Changes to an antibody Fv against a bacterial ATP synthase delta/epsilon subunit protein

The target was a bacterial ATP synthase F1 complex delta/epsilon subunit N-terminal domain-containing protein.

Target sequence: MKLSIIDTEKTTTHTVNWVELNTPVGNMVIQEKHAPIVVELAPQQELLFELKNGEKQSITIVQGVAHVTREEVKILLPLAL

Starting Fv, numbered sequentially along each chain: VH: QVQLKQSDAELVKPGASVKISCKASGYTLIFNESHWVKQKPEQGLDWIGYIHLYTGDVKYNEKFKDKVTLTADKSSSTASMHLNSLTSEDSAVYFCKRYHDDETYWGQGTTLTVSS VL: DILMTQSHKFMSTSVGDRVSITCKASQDIRHYLAWYQQKPGRSPKVLIYSATERNTGVPDRFTGSGSGTDFTLTISNVQSEDLTDYFCQQGGDQKYTFGVGTKLELK

A model of the two together, with the target as the first chain:
């Protein structure tokens, strides 16, 4: 599954096994072929994901939106990280 | 191809500070974590912590949080580790490691010798 | 913190043999374990990730097994270049705790 992190300066892409989103209504895990959804991310919470090699990484998100399709997750950030 | 180049070996006195650097050849290695690992002779590998080059986010192993400060310069794709108040226990080989495009890259290692 | 135990610092073997190196975690780390090989004066090299997945270019004679707390690296048909150091490493908590290593020596 493709994870793209898009800010005002740069698009960064990872190959991931899953993405964990923190939203105002709860935590959710996105895997390949998840039903399409657009969600606002909870502010000042981490975005957690597992890389293809099984390593977990996280990035603190000040604010942003997740755009989920069946093939990829796009994280849209209004400011550069 | 990506290579991680670490700074040269250091010989320092107890009580001094040192900065060990790790530079990537290529601009594609700024949106990743630079991990740092310590290896003493005849001992295993000790994970020190990481810094994310793009965001500046850090995480430390509690064992090292008062010894080590991690910094990054994303314009040069360089991560740096500062060790303070050096003692003979800090004498080791230090490695940096990054993951990019489904591959793991290691620096060549930097030998630190703390001797009176 | 999660402790990683390799019960044997040294193991003796012969070329052509089968050897198993063990690693135990102090708590359940599911599949978040890697095996590393390190030759003298060299950087570590990842052999196995996610407990069982062979890294690209790693020979078939290297096999990882186990989950939870008990993990094994098996080397079948040992070659002379395999007589070096092996480390396990966990990543279940976003920290990279290593075992102390096992040196594989010629009998």
């Amino acid at each position: 599954m493709k994870l793209s992190i898009i800010d005002t300066e740069k698009t960064t892409t990872h190959t991931v096994n899953w993405v964990e989103l923190n939203t105002p209504v709860g935590n959710m895990v996105i895997q390949e072929k998840h039903a399409p959804i657009v969600v606002e991310l909870a502010p000042q919470q981490e975005l957690l994901f597992e890389l293809k090699n099984g390593e977990k990484q996280s990035i603190t998100i000040v604010q942003g939106v997740a755009h989920v399709t069946r093939e990829e997750v796009k994280i849209l950030l209004p400011l550069a990280l | 191809q990506v290579q991680l180049k670490q700074s040269d070996a250091e010989l320092v006195k107890p009580g001094a500070s040192v900065k060990i650097s790790c530079k990537a050849s290529g601009y594609t290695l700024i949106f990743n974590e630079s991990h740092w690992v310590k290896q003493k002779p005849e001992q295993g590998l000790d994970w020190i912590g990481y810094i994310h080059l793009y965001t500046g986010d850090v995480k430390y192993n509690e064992k090292f949080k008062d010894k080590v400060t991690l910094t990054a310069d994303k314009s040069s794709s360089t991560a740096s580790m500062h060790l303070n108040s050096l003692t003979s226990e800090d004498s080791a080989v230090y490695f940096c490691k990054r993951y990019h495009d489904d591959e793991t890259y290691w620096g060549q290692g930097t030998t630190l010798t703390v001797s009176s | 913190d999660i402790l990683m135990t390799q019960s044997h610092k040294f193991m003796s073997t012969s070329v052509g043999d089968r050897v198993s190196i063990t690693c135990k975690a102090s708590q359940d780390i599911r599949h978040y374990l890697a095996w590393y090989q390190q030759k003298p004066g060299r950087s570590p090299k990842v052999l196995i990730y996610s407990a069982t997945e062979r890294n690209t270019g790693v020979p078939d004679r290297f096999t990882g097994s186990g989950s939870g707390t008990d993990f094994t690296l098996t080397i079948s048909n040992v070659q002379s270049e395999d007589l070096t150091d092996y480390f396990c490493q966990q990543g279940g908590d976003q920290k990279y705790t290593f075992g102390v290593g096992t040196k594989l020596e010629l009998k």

All structures and binding effects here were computed, and only experiments could confirm them.

The first mutant was VH N32S, at a CDR-H1 asparagine with no stable contact to the target. It was predicted to bind better and became the parent. The contacts did not explain why: the serine made no lasting contact either, VH Asp57 lost its hydrogen bond to the target's Thr60 backbone, and VH Asp102 lost its salt bridge to target Lys52.

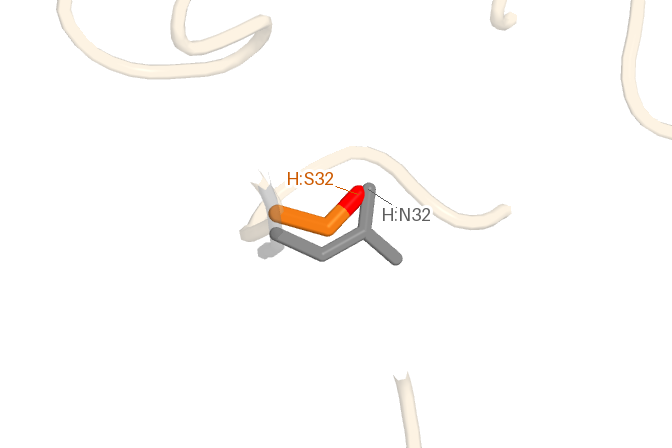
VH N32S, with the old side chain gray and the new one orange; target residues, blue in close-ups, are too distant to appear here. The close-ups each come from a single predicted structure, whose polar contacts are dashed; a bond that most other predictions lack is treated as absent in the text.

In VH L29K/H52N/D102N, Leu29 had made no steady contact, His52 had grazed target Ile59, and Asp102 in CDR-H3 had hydrogen-bonded to target Thr15 while resting against target Lys52. The combination was computed to be strongly unfavorable. No reliable binding pose emerged, and no single change could be blamed.

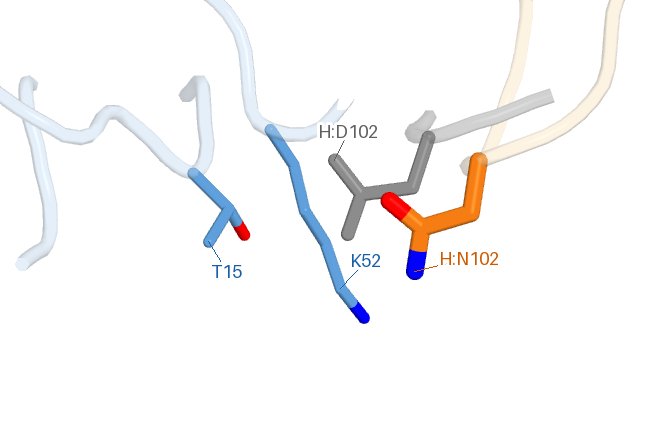
VH D102N overlaid on the parent's pose, with target Thr15 and Lys52.

VH F31W/K97L/D102E altered Asp102 along with Phe31 in CDR-H1, which lay against target Ile5, Thr12, His14, Ile59 and Leu81, and VH Lys97 in CDR-H3, which formed a salt bridge with target Glu55. This mutant was expected to be a much weaker binder. It could not be placed with confidence; the bulkier ring, the lost positive charge or the longer acid might each have contributed.

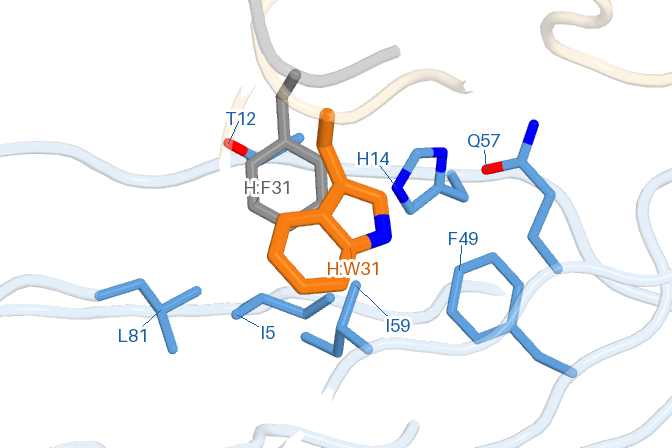
VH F31W on the parent's pose, among target residues including Ile5, His14, Ile59 and Leu81.

VH F31Q/Y54R/D101Y replaced the same phenylalanine, an Asp101 without lasting contacts, and Tyr54 in CDR-H2, which hydrogen-bonded to target Asp7 and leaned on target Leu81. The mutant was predicted to bind far worse. Its pose was uncertain, though removing both aromatic rings plausibly cost nonpolar packing around target Leu81.

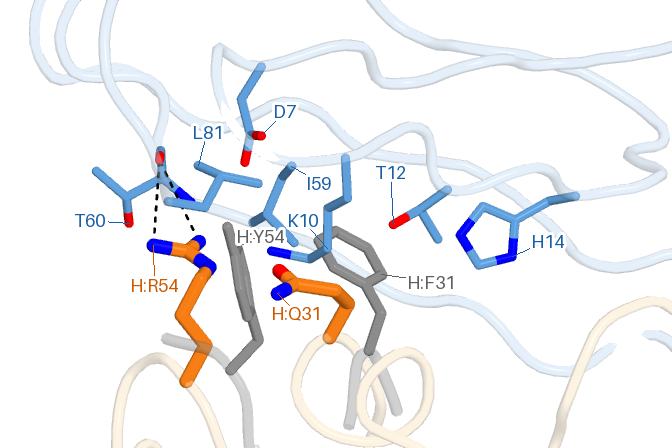
VH F31Q/Y54R with nearby target residues, including Asp7, Lys10, Ile59 and Leu81.

VH Y54I was then combined with VL Y32I/G92N. VL Tyr32 in CDR-L1 had hydrogen-bonded to target Glu50 and lain across target Glu50, Gly54 and Lys56, while VL Gly92 in CDR-L3 bonded to that lysine through its backbone. Together the changes were computed to be unfavorable. VL Asn92 kept the backbone bond, but VH Ile54 touched only target Leu81 and VL Ile32 only target Gly54. VH Phe31 also traded target Ile5, His14 and Ile59 for Lys10. The lost tyrosine hydrogen bonds and packing probably outweighed new contacts at target Ser58 and Ile59.

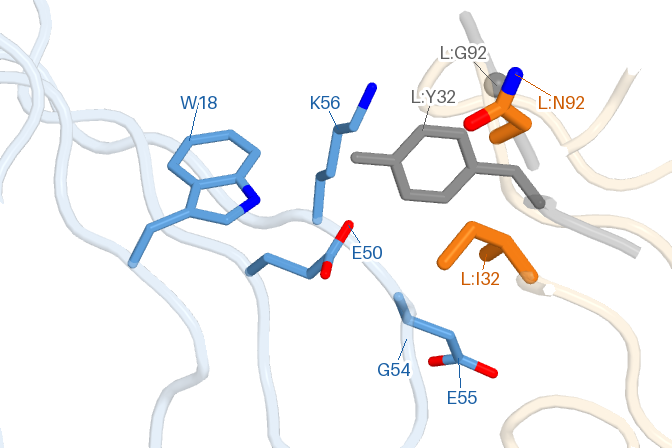
VL Y32I/G92N with target Trp18, Glu50, Gly54, Glu55 and Lys56.

VH F31I/E33D/Y99T shortened Phe31, Glu33 and Tyr99. The glutamate had rested on target Gln57, and the CDR-H3 tyrosine on target Leu51 and Asn53. The result was expected to be a far weaker binder than the parent. Without a dependable model of the complex, the cause stayed open.

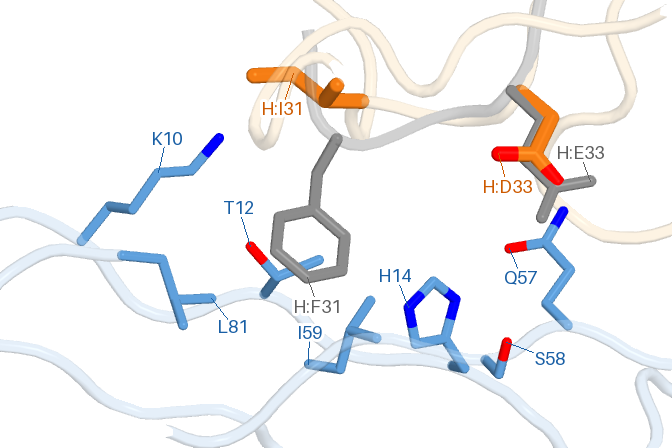
VH F31I/E33D superposed on the parent's pose, near target His14, Gln57, Ser58 and Ile59.

VH D102N on its own neutralized the aspartate beside target Thr15 and Lys52. It was predicted to bind much worse, and no convincing pose was found. Since asparagine is nearly the same shape, this parent may have relied on a negative charge near the target lysine, even without a steady salt bridge.

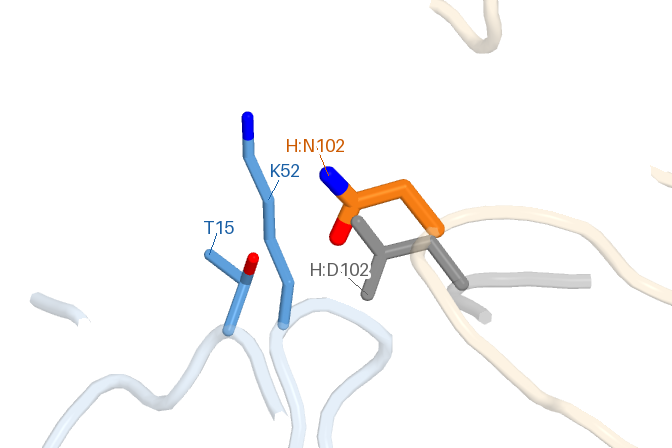
VH D102N beside target Thr15 and Lys52.

VH F31W/Y54M/D102N joined that change to replacements of both rings that touched target Leu81. This set was computed to be highly unfavorable. The Fv had no well-defined placement, and because D102N alone had done similar harm, little could be inferred about the tryptophan or methionine.

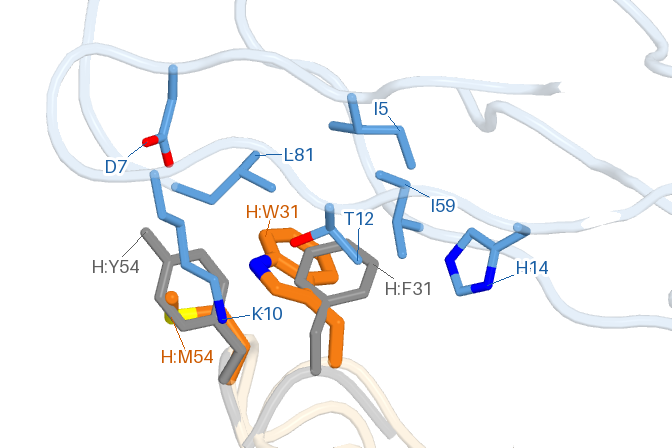
VH F31W/Y54M laid over the parent's pose, with target residues including Asp7, His14, Ile59 and Leu81.

In VH I30D/Y99T/D102N, Ile30 in CDR-H1 had only brushed target Lys10, VH Tyr99 had covered target Leu51 and Asn53, and VH Asp102 had met target Thr15 and Lys52. The mutant was predicted to bind better, and all three changes were carried forward. VH Asp30 formed a salt bridge with target Lys10, VH Thr99 kept target Leu51 and hydrogen-bonded to target Glu55, and VH Asn102 bonded to the target's Lys52 backbone. Elsewhere, VH Glu33 bonded to the target's Ser58 backbone, and VH His52 and Thr55 settled against target Ile59. The new charge pair may have supported an arrangement in which the asparagine, damaging alone, became useful, although no mutant isolated I30D.

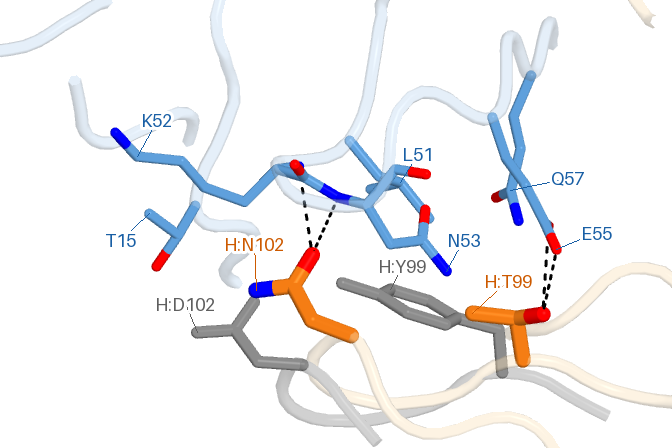
VH Y99T/D102N with target Thr15, Leu51, Lys52, Asn53, Glu55 and Gln57.

VH F31D/E33N/T104N came next. The phenylalanine still occupied the patch around target Ile5 and Ile59, the glutamate engaged target Gln57 and Ser58, and the CDR-H3 threonine skimmed target Asn53 and Glu55. Expected to be a stronger binder, this mutant became the parent. Yet VH Asp31 only grazed target Thr12, His14 and Gln57, VH Asn33 scarcely reached that glutamine, and VH Asn104 was as peripheral as the threonine. The contacts offered no explanation for the gain, but the ring was evidently dispensable in this setting.

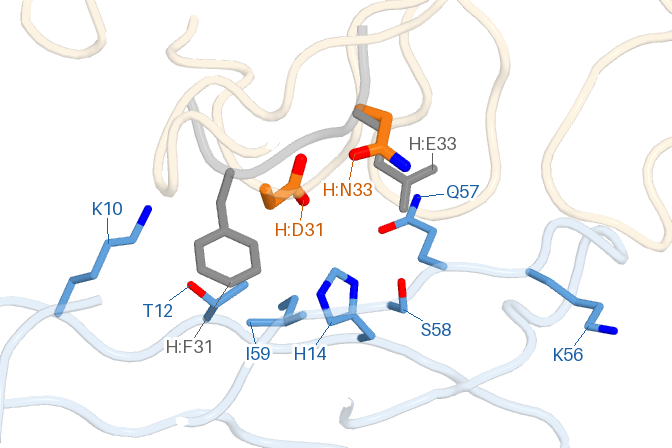
VH F31D/E33N facing target residues including Thr12, His14, Gln57 and Ser58.

VL Y32K/G92Q/Q94Y changed three residues that all contacted target Lys56. VL Tyr32 also hydrogen-bonded to target Glu50, and VL Gln94 in CDR-L3 to the side chain and backbone of target Ser58. The computed effect was strongly unfavorable. VL Lys32 made a salt bridge with target Glu50, VL Gln92 kept the backbone bond, and VH Lys59 paired with target Glu46. However, VL Tyr94 lost the serine and hardly touched target Lys56, and VL His31 lost its bond to target Glu50. The added charge pairs apparently could not replace those hydrogen bonds and the packing on the target lysine.

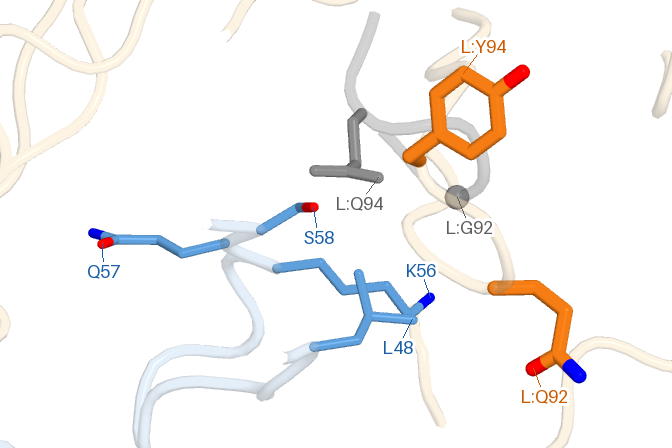
VL G92Q/Q94Y with target Leu48, Lys56, Gln57 and Ser58.

VH K97Y exchanged the lysine paired with target Glu55 for a neutral aromatic. This single change was predicted to make the Fv bind far worse. The tyrosine found no stable partner, although VH His35 now hydrogen-bonded to target Glu55, VL Tyr96 bonded to the target's Lys56 backbone, and VH Asn33 rested on target Gln57. Most likely the glutamate needed a countercharge, which would also fit the earlier mutant containing K97L.

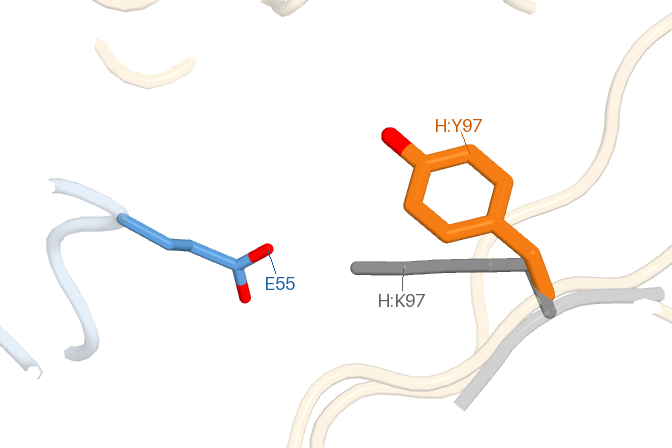
VH K97Y and target Glu55.

In VH D30Q/S32A/Y54F, the aspartate had paired with target Lys10, the serine had lightly touched target Gln57, and the tyrosine had hydrogen-bonded to target Asp7 while lying against target Asp7, Lys10 and Leu81. The mutant was expected to be a much weaker binder. No trustworthy pose was obtained; losing the charge, the tyrosine hydroxyl or both may have released this target loop.

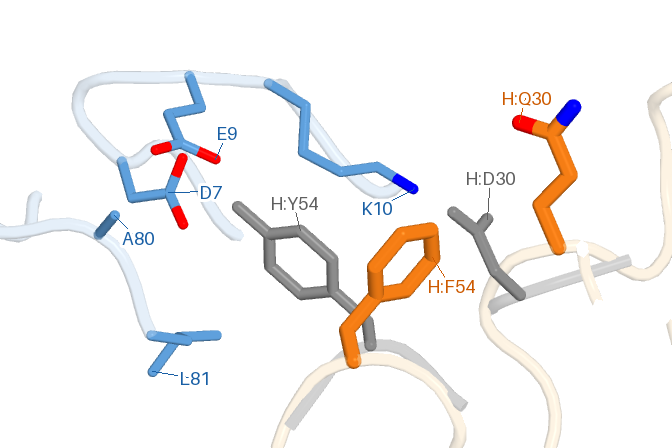
VH D30Q/Y54F placed on the parent's pose, with target Asp7, Glu9, Lys10, Ala80 and Leu81.

VH Y54V changed only that tyrosine, between target Asp7, Lys10 and Leu81. Valine was computed to be very unfavorable, and the complex was left poorly defined. A short, branched side chain cannot hydrogen-bond to the aspartate and probably could not span the surface the ring had covered.

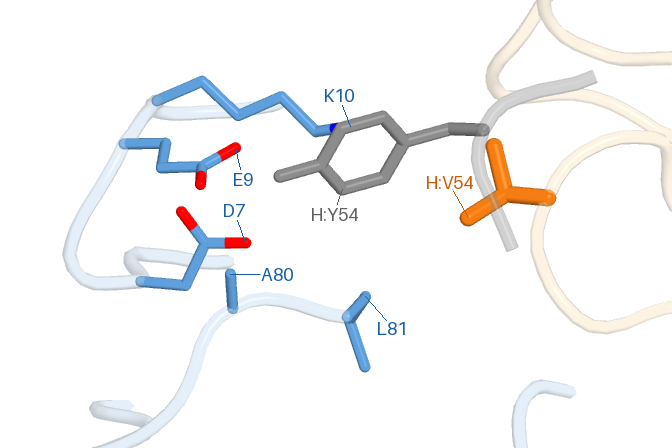
VH Y54V with target Asp7, Glu9, Lys10, Ala80 and Leu81.

VH Y54S/N104T with VL Y49R replaced the same tyrosine, restored the threonine at the edge of target Asn53 and Glu55, and changed a VL framework tyrosine that rested on target Asn53. It was predicted to bind much worse. No pose was secure enough to read contacts from. Given the valine result, shortening VH Tyr54 may have been sufficient, but the other changes could not be cleared.

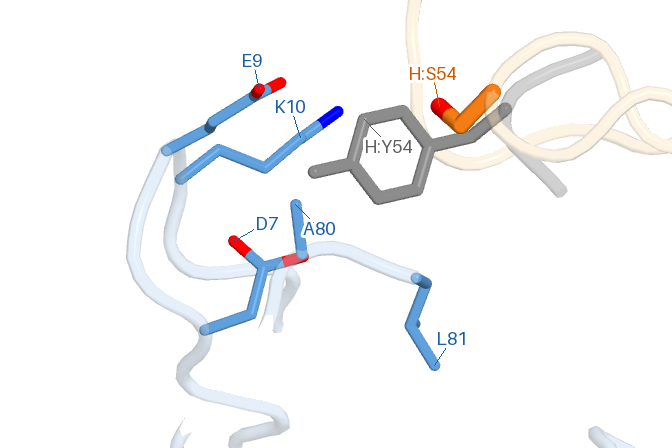
VH Y54S overlaid on the parent's pose, near target Asp7, Lys10 and Leu81.

The best design overall was the parent established by VH F31D/E33N/T104N. It carried VH I30D/F31D/N32S/E33N/Y99T/D102N/T104N with VL unchanged, and was predicted to bind far better than the starting Fv, with moderate confidence in the modelled interface.

Final design: VH: QVQLKQSDAELVKPGASVKISCKASGYTLDDSNSHWVKQKPEQGLDWIGYIHLYTGDVKYNEKFKDKVTLTADKSSSTASMHLNSLTSEDSAVYFCKRTHDNENYWGQGTTLTVSS VL: DILMTQSHKFMSTSVGDRVSITCKASQDIRHYLAWYQQKPGRSPKVLIYSATERNTGVPDRFTGSGSGTDFTLTISNVQSEDLTDYFCQQGGDQKYTFGVGTKLELK

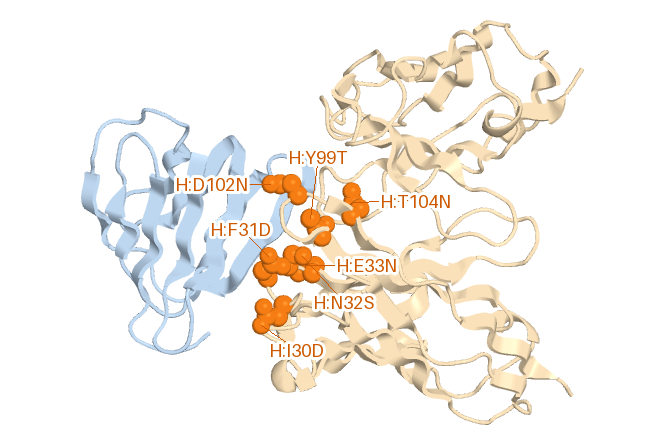
The whole final complex, with the target pale blue, the Fv pale orange and side chains that differ from the start as orange spheres.

The predictions favored a largely polar interface supported by tyrosines. At the target's Asp7 and Lys10 loop, they favored an acid at VH 30 and tyrosine at VH 54, which also shared target Leu81 with VH Thr55. Along target Leu51 to Glu55, they favored a positive charge at VH 97 and, as a set with VH Asp30, small hydrogen-bonding residues at VH 99 and 102, with VL Tyr49 against target Asn53. Target Glu50, Lys56 and Ser58 were best served by VL His31, Tyr32 and Gln94 and the backbone of VL 92. Small polar residues suited VH 31 to 33, for reasons the contacts left unclear.

The predictions argued against replacing VH Tyr54 or Lys97, trading the VL hydrogen bonds for other contacts, or neutralizing VH Asp102 without its accompanying changes.